A tyrosine on one of the target's helices sits among leucine and isoleucine side chains, with glutamates ranged around them. That greasy patch with its acidic rim is our site on HycI, an archaeal hydrogenase maturation peptidase. Every structure and outcome here is computed, and none comes from a measurement.

Here is the target: MCDQPSPIHVFLKGRVKRIGTDIESALKAWLSGVERVVIVGVGNPLRMDDHAGVEVVKALKKKLKNSRVRLFECESVPEDFIEPITDFKPTHILLVDAALLGEKPGFLKLMNPKEIEMIPISTHTLPLSILSEYLVEETGAKVALLAIQPKETGFGEGLTEELSEAVERTASMLAGVLENLLTELKRTARG

And here is the starting binder: MLFDFLFRFIERLKPTTPRARRSLRRLRRFFRILERSPVPFSPEEYEAILNFFEALFRKYRRDQ

The predicted pose of the binder on its target:
Amino acid sequence: MCDQPSPIHVFLKGRVKRIGTDIESALKAWLSGVERVVIVGVGNPLRMDDHAGVEVVKALKKKLKNSRVRLFECESVPEDFIEPITDFKPTHILLVDAALLGEKPGFLKLMNPKEIEMIPISTHTLPLSILSEYLVEETGAKVALLAIQPKETGFGEGLTEELSEAVERTASMLAGVLENLLTELKRTARG
Amino acid sequence: MLFDFLFRFIERLKPTTPRARRSLRRLRRFFRILERSPVPFSPEEYEAILNFFEALFRKYRRDQ
């Protein structure tokens, strides 16, 4: 009954370039074995769309309340978050940040730590490859980056219209995926 | 070079509490990752790295 190939594996092959469909399946696959999730939004509030990761987490906080999920807004060095993150004992840590992907504004890509090393990062925070490796070694969790293609990252406050819309859609997608998976976990764990 | 000096400085620290020992271990882990990282970093990356190091060191000092 459960020997069919994962729909995610089938779905990932021959991908069309539509936001949401590809990324939702990738997130579900990456979240295999999920028990506790940390999501860290990274960004600089003075660099327009560079703040998108933090804005996703802010929006997600309004959409999702779950004891298996912990959400952090990281605009500076995350000293205050290291201990709460490790004490939570996450199985998965998702970093959310703007990254230059060579795609249209708002495009989403889920990247593992090895792929993070290969992107040209223009953020003004700790290099994500260093932060990612640190978190893996500290927690043993699976770490990934949900990268969002920015439109503008010059000096200034506020997201572009395109990124404001992308942030809202991203937060809604994350809330839906996580709520679905974590509800299923509660039912199977009761057995 | 800069990281070499800081590494030797960190190696000599003597934690006096279990919390300080944990904080120091985290600080040393961060520094070992930095040693494996390609150098140089951009000026902005250097600033962020030093800020994170300082935050971890401040945590160690509080736990001492």

The tyrosine is target Y134. The binder meets the site with its second and third helices and the loop between them. Mutations always refer to the binder, and we compare each variant with the template, the best design so far.

We begin with F30->Y + I33->Y. On helix 2, F30 lies against target L126 and Y134, and I33 against target E133, Y134 and E137. After these mutations, predicted affinity is lower. No reliable pose emerges, so we can only infer that extra bulk and hydroxyl groups fit poorly here.

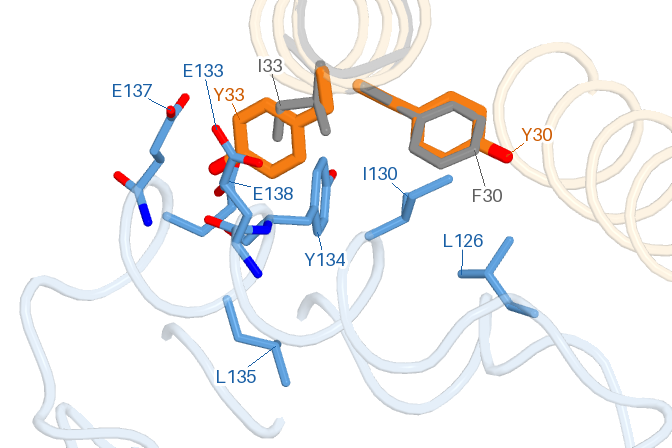
F30->Y + I33->Y, overlaid on the earlier pose near target L126, I130 and Y134, with old side chains gray, new ones orange and target residues blue. Dashes in these pictures mark polar contacts in a single prediction; the description keeps to bonds found in a majority of the models.

Now R22->K + V39->R. R22 on helix 2 forms a salt bridge with target E83, while loop residue V39 has no stable contact. The modelled interaction gains a great deal of strength, and this becomes the template. K22 only grazes E83, which now pairs with binder R26, and R39 brushes target I121 and P127. That change of partner may help, as may added positive charge near an acidic surface.

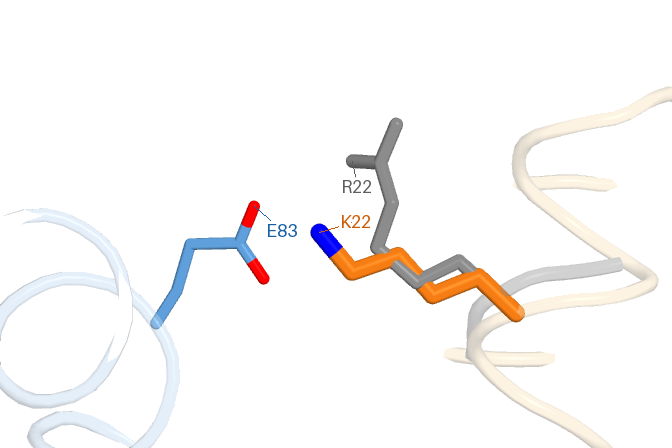
R22->K beside target E83.

In R36->E + K59->A, we replace a helix 2 arginine paired with target E133 and E137, and a helix 3 lysine that skims target E79. The model has this binder worse at binding. A59 loses touch, and E36 puts negative charge next to E133, so repulsion is a likely contributor.

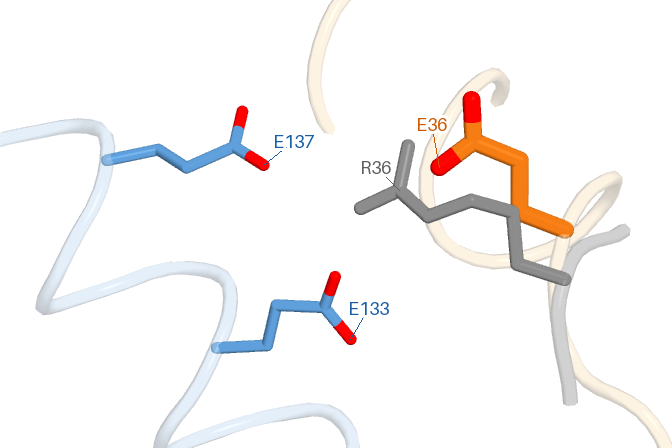
R36->E with target E133 and E137.

Next is R29->K + E45->M. R29 on helix 2 rests on target Y134 and bridges to E137 and E138; E45 on helix 3 touches target I121 and P127. Predicted affinity falls. K29 keeps the E138 bridge but trades the other for a hydrogen bond to E137's backbone, and M45 touches only P127. Binder L34 and I49 also lose contacts, suggesting looser packing.

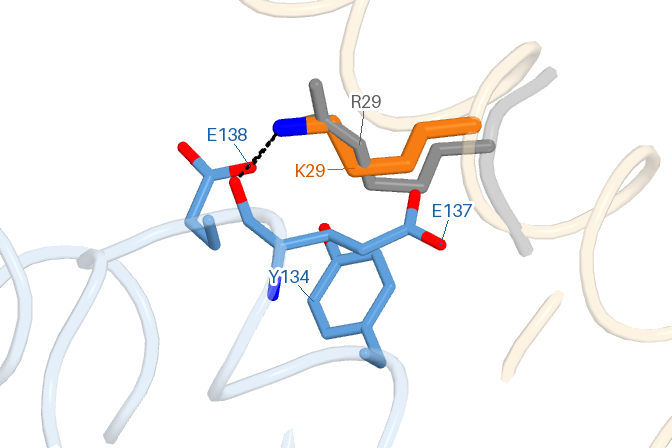
R29->K with target Y134, E137 and E138.

Consider K22->F + L56->R. K22 is hardly touching target E83, and L56 on helix 3 leans on target E79. The computed interaction loses much of its strength. F22 finds no partner, yet R56 reaches E79's backbone, I82 and E83, forming a new salt bridge. Binder F52 slips off target P78, but the contacts don't readily explain so large a loss.

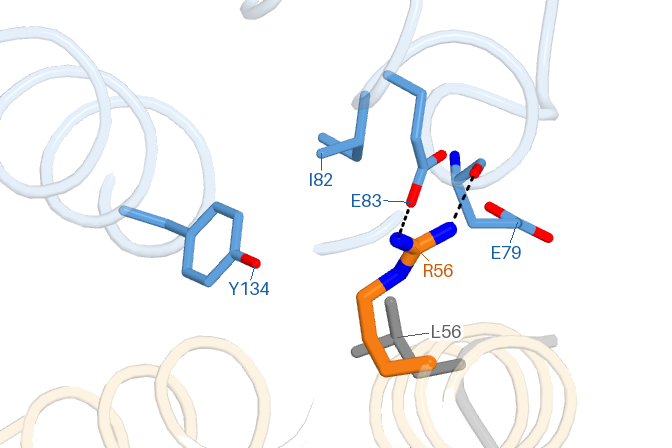
L56->R among target E79, I82, E83 and Y134.

With I33->E + A55->E, we change the isoleucine nestled among target I130, E133, Y134 and E137, and a helix 3 alanine against target E79. In the model, the binder is far worse at binding. Its placement is uncertain, but both new carboxylates would face glutamates and probably be repelled.

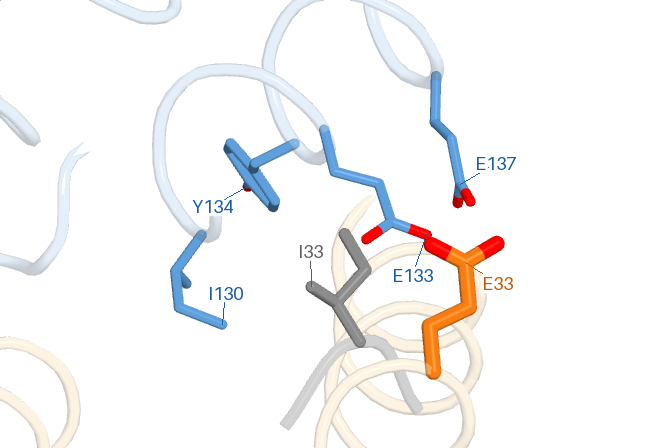
I33->E, overlaid on the earlier pose, with target I130, E133, Y134 and E137.

Take F41->K + F52->L + L56->R. Loop residue F41 covers target P127 and I130, F52 on helix 3 meets target V77, P78, E79, L126 and Y134, and L56 touches E79. Predicted affinity is much lower, with no dependable pose. Losing both aromatic rings plausibly strips away too much nonpolar contact, though the arginine may share the blame.

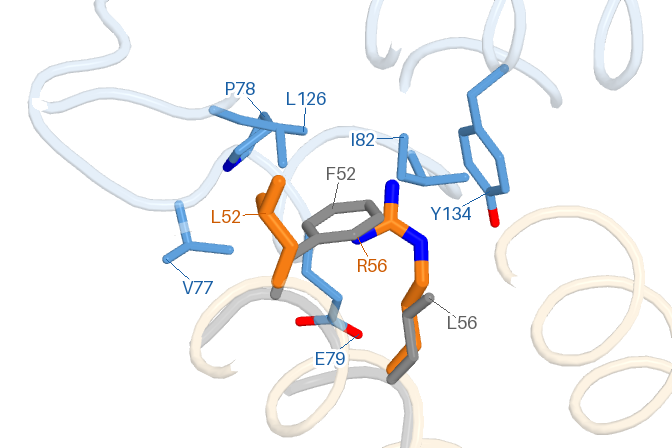
F52->L + L56->R, overlaid on the earlier pose, near target P78, E79, L126 and Y134.

Then comes I33->V + P38->K + A55->G. I33 and A55 sit as just described, and P38 in the loop has no lasting contact. The modelled interaction gains strength, and we carry all three forward. V33 holds target I130, E133 and Y134, K38 stays free, and G55 just grazes E79. Binder R26 settles against E83, while R29 loses contacts. Smaller side chains may let the helices seat better, but no mutation is tested alone.

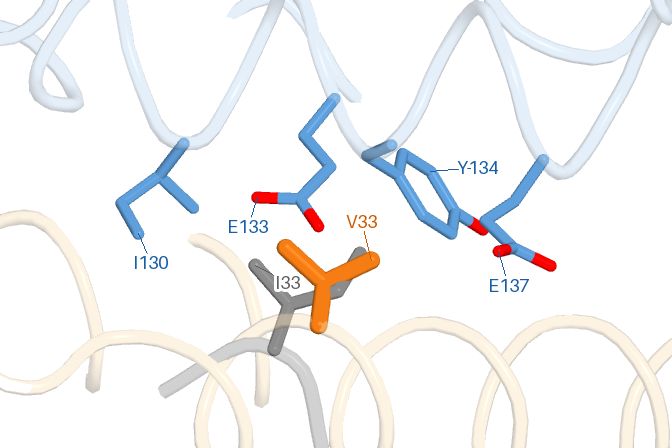
I33->V with target I130, E133, Y134 and E137.

We turn to R26->F + E45->L. R26 on helix 2 bridges to target E83 and E138 and hydrogen-bonds to T86; E45 still touches target I121 and P127. The binder appears far worse at binding in this model. L45 keeps those neighbours, and F26 lies against I82, E83 and E138, but a phenyl ring cannot supply arginine's polar bonds. That seems the likely cost, even though binder K22 now pairs with E83.

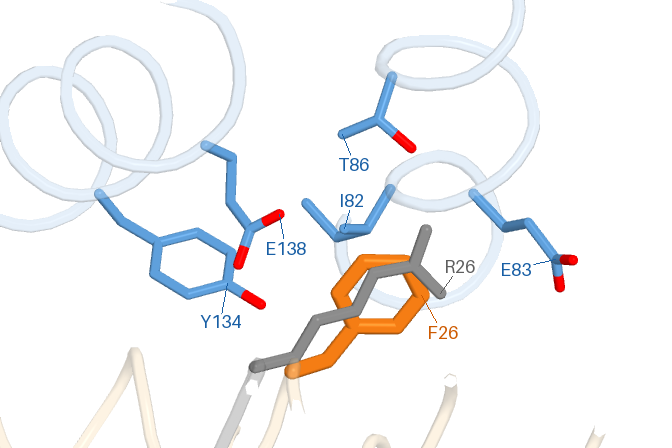
R26->F among target I82, E83, T86, Y134 and E138.

In R39->K + F52->R, the loop arginine has only glancing contacts, while F52 is surrounded by target P78, E79, I82, L126 and Y134. Predicted affinity drops sharply, and the model cannot place the binder with confidence. Swapping a ring for a charge in this largely nonpolar pocket is the probable cause.

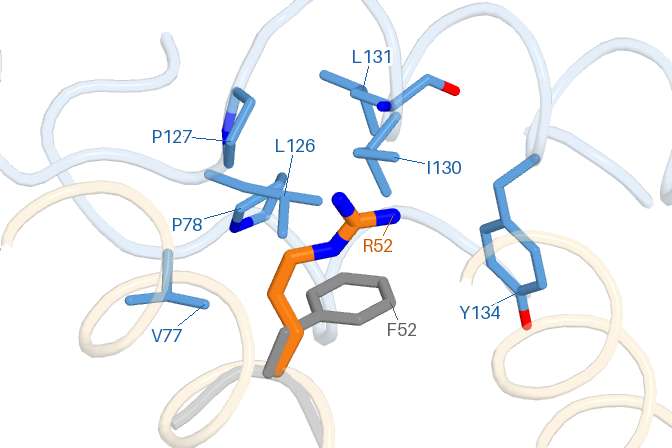
R39->K + F52->R is represented by its F52->R mutation, overlaid on the earlier pose near target P78, L126 and Y134.

Now R29->H + R39->I. Here R29 pairs with target E138, and R39 skims target E117, I121, P127 and S129. The computed interaction weakens greatly. H29 offers E138 only a hydrogen bond, I39 just brushes E117, and binder R32 loses its bridge to target E137. Shedding positive charge against this acidic surface probably matters.

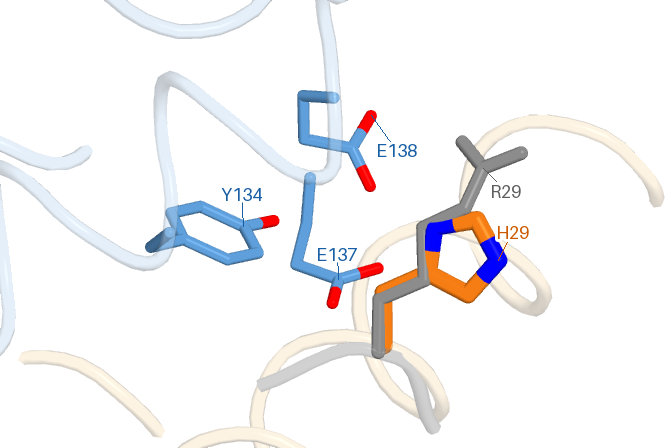
R29->H with target Y134, E137 and E138.

L6->M + E54->L changes residues on helices 1 and 3, neither in regular contact with the target. The model finds this binder better at binding, and it becomes the template. The new side chains make no steady contact either, so the interface doesn't explain the gain. Removing a negative charge is one possibility.

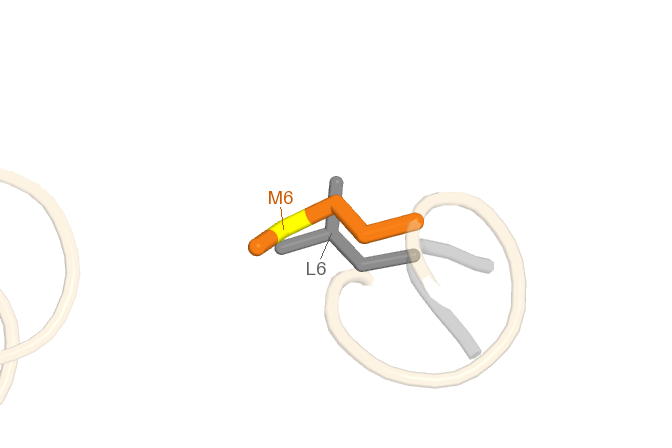
L6->M, with no target residue near enough to draw.

S23->Q + L24->Q alters neighbours on helix 2 that also lack stable target contacts. Predicted affinity is higher, and we keep both. Q24 stays free, but Q23 hydrogen-bonds to target E83. Binder R26 bridges to E83 and rests on I82, while K59 moves from E83 to target D80. Glutamine's longer reach may help organize this polar network.

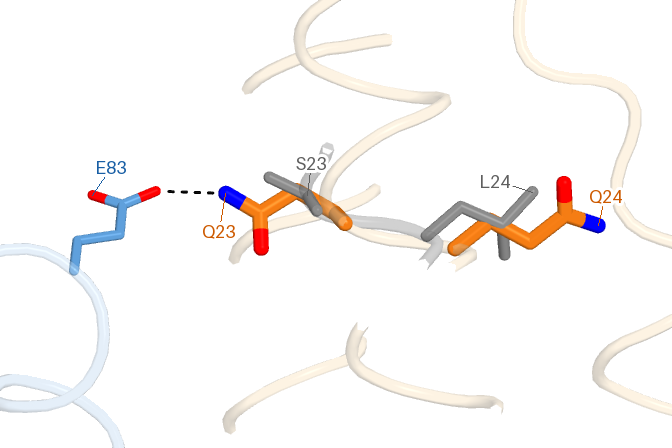
S23->Q + L24->Q near target E83.

Next, R19->A + P40->V changes a helix 2 residue and a loop residue, neither holding on to the target. The modelled interaction keeps about the same strength, and the template stays. Neither replacement makes a lasting contact, which fits the indifference.

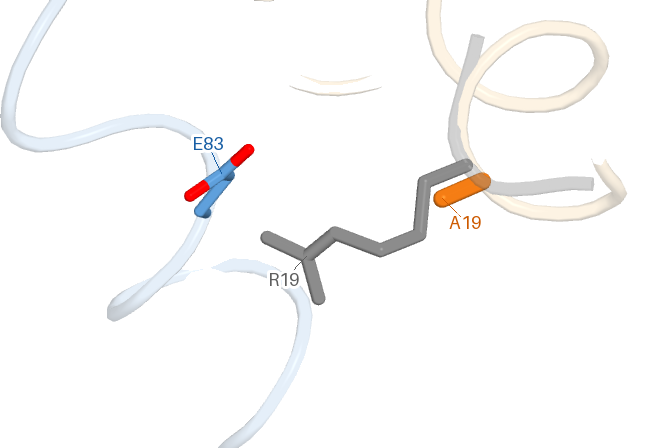
R19->A, with target E83 shown.

With R26->H + R36->L, we replace the arginine spanning target E83, T86 and E138, and the one now paired with target E137. The binder comes out worse at binding in the model. H26 hydrogen-bonds to E138 but no longer reaches E83 or T86, and L36 has no partner. The missing salt bridges are the likely reason.

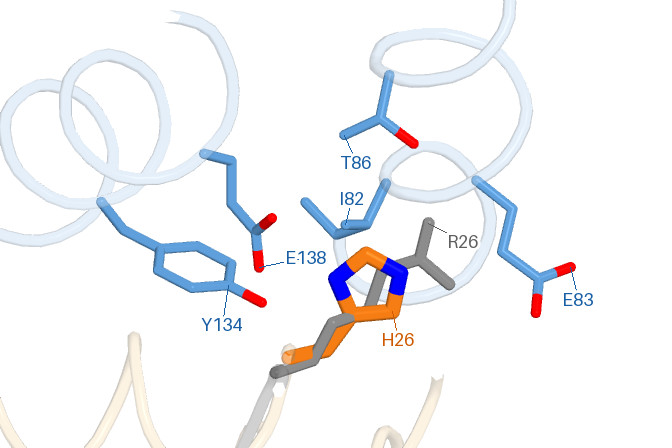
R26->H among target I82, E83, T86, Y134 and E138.

In F30->Y + R36->Q, the phenylalanine starts against target L126, I130 and Y134, and the arginine bridges to E137. Predicted affinity is lower. Y30 retains only Y134, and Q36 loses contact. As in the earlier tyrosine variant, a hydroxyl may suit this patch poorly, though the lost bridge could also account for the drop.

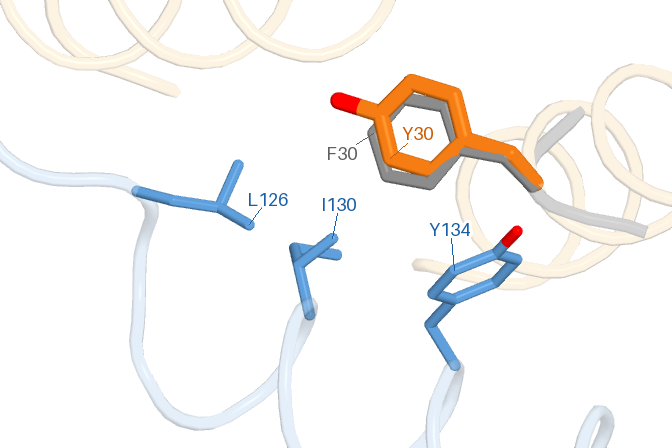
F30->Y with target L126, I130 and Y134.

R26->I + R32->A + R39->K removes R26's network with target E83, T86 and E138, R32's bridge from helix 2 to target E137, and R39's light touch on P127 and S129. The computed interaction is far weaker. I26 meets only Y134, A32 has no partner, and K39 grazes I121. Binder F52 and L56 also leave Y134, suggesting that the charged rim helps keep the core seated.

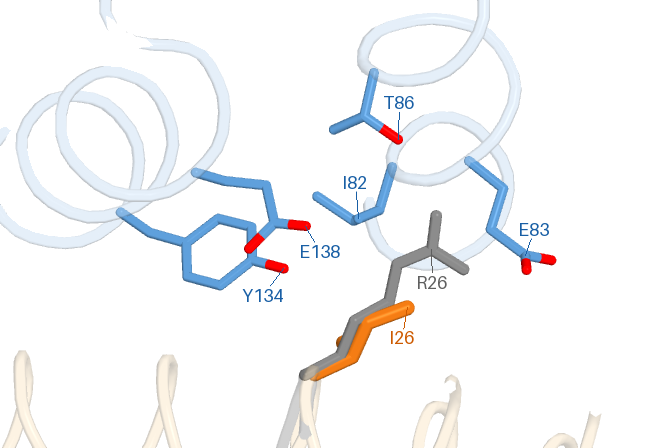
R26->I among target I82, E83, T86, Y134 and E138.

The best design overall carries R22->K + V39->R + I33->V + P38->K + A55->G + L6->M + E54->L + S23->Q + L24->Q. It has a confidently modelled interface and is predicted to bind far better than the start.

Its sequence is: MLFDFMFRFIERLKPTTPRARKQQRRLRRFFRVLERSKRPFSPEEYEAILNFFLGLFRKYRRDQ

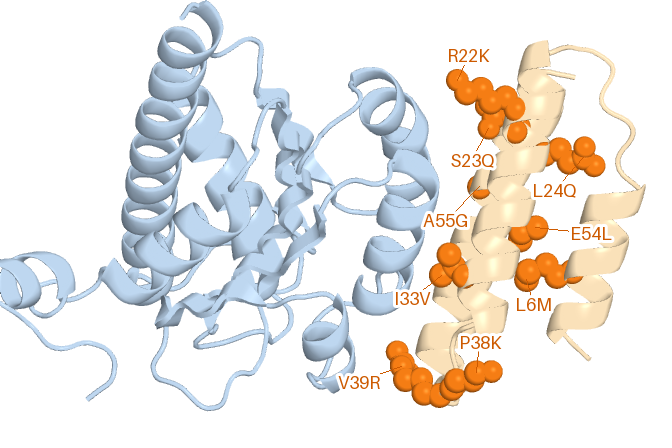
The final complex, with the target pale blue, the binder pale orange and side chains that differ from the start as orange spheres.

So what does this target want? Remembering that mutations always come in groups here, the predictions favor a nonpolar centre: binder F30 and F52 against target L126 and Y134, a compact aliphatic residue such as valine at 33, and support from binder L34, F41, I49 and L56.

Around that centre they favor long, positive side chains. Binder R26 spans target E83, T86 and E138, R29 pairs with E138, and R32 and R36 pair with E137. Binder Q23 adds a hydrogen bond to E83, while R58, K59 and R62 meet target E79, D80 and E83.

They argue against acids facing the rim, as at binder positions 33, 36 and 55, against replacing the arginines at 26, 29 and 36, and against tyrosine at 30. Positive charge has its limits too: both variants with arginine at 56, and the one with arginine at 52, are predicted to bind far worse. The favored design keeps the centre greasy and puts its positive charges at the edge.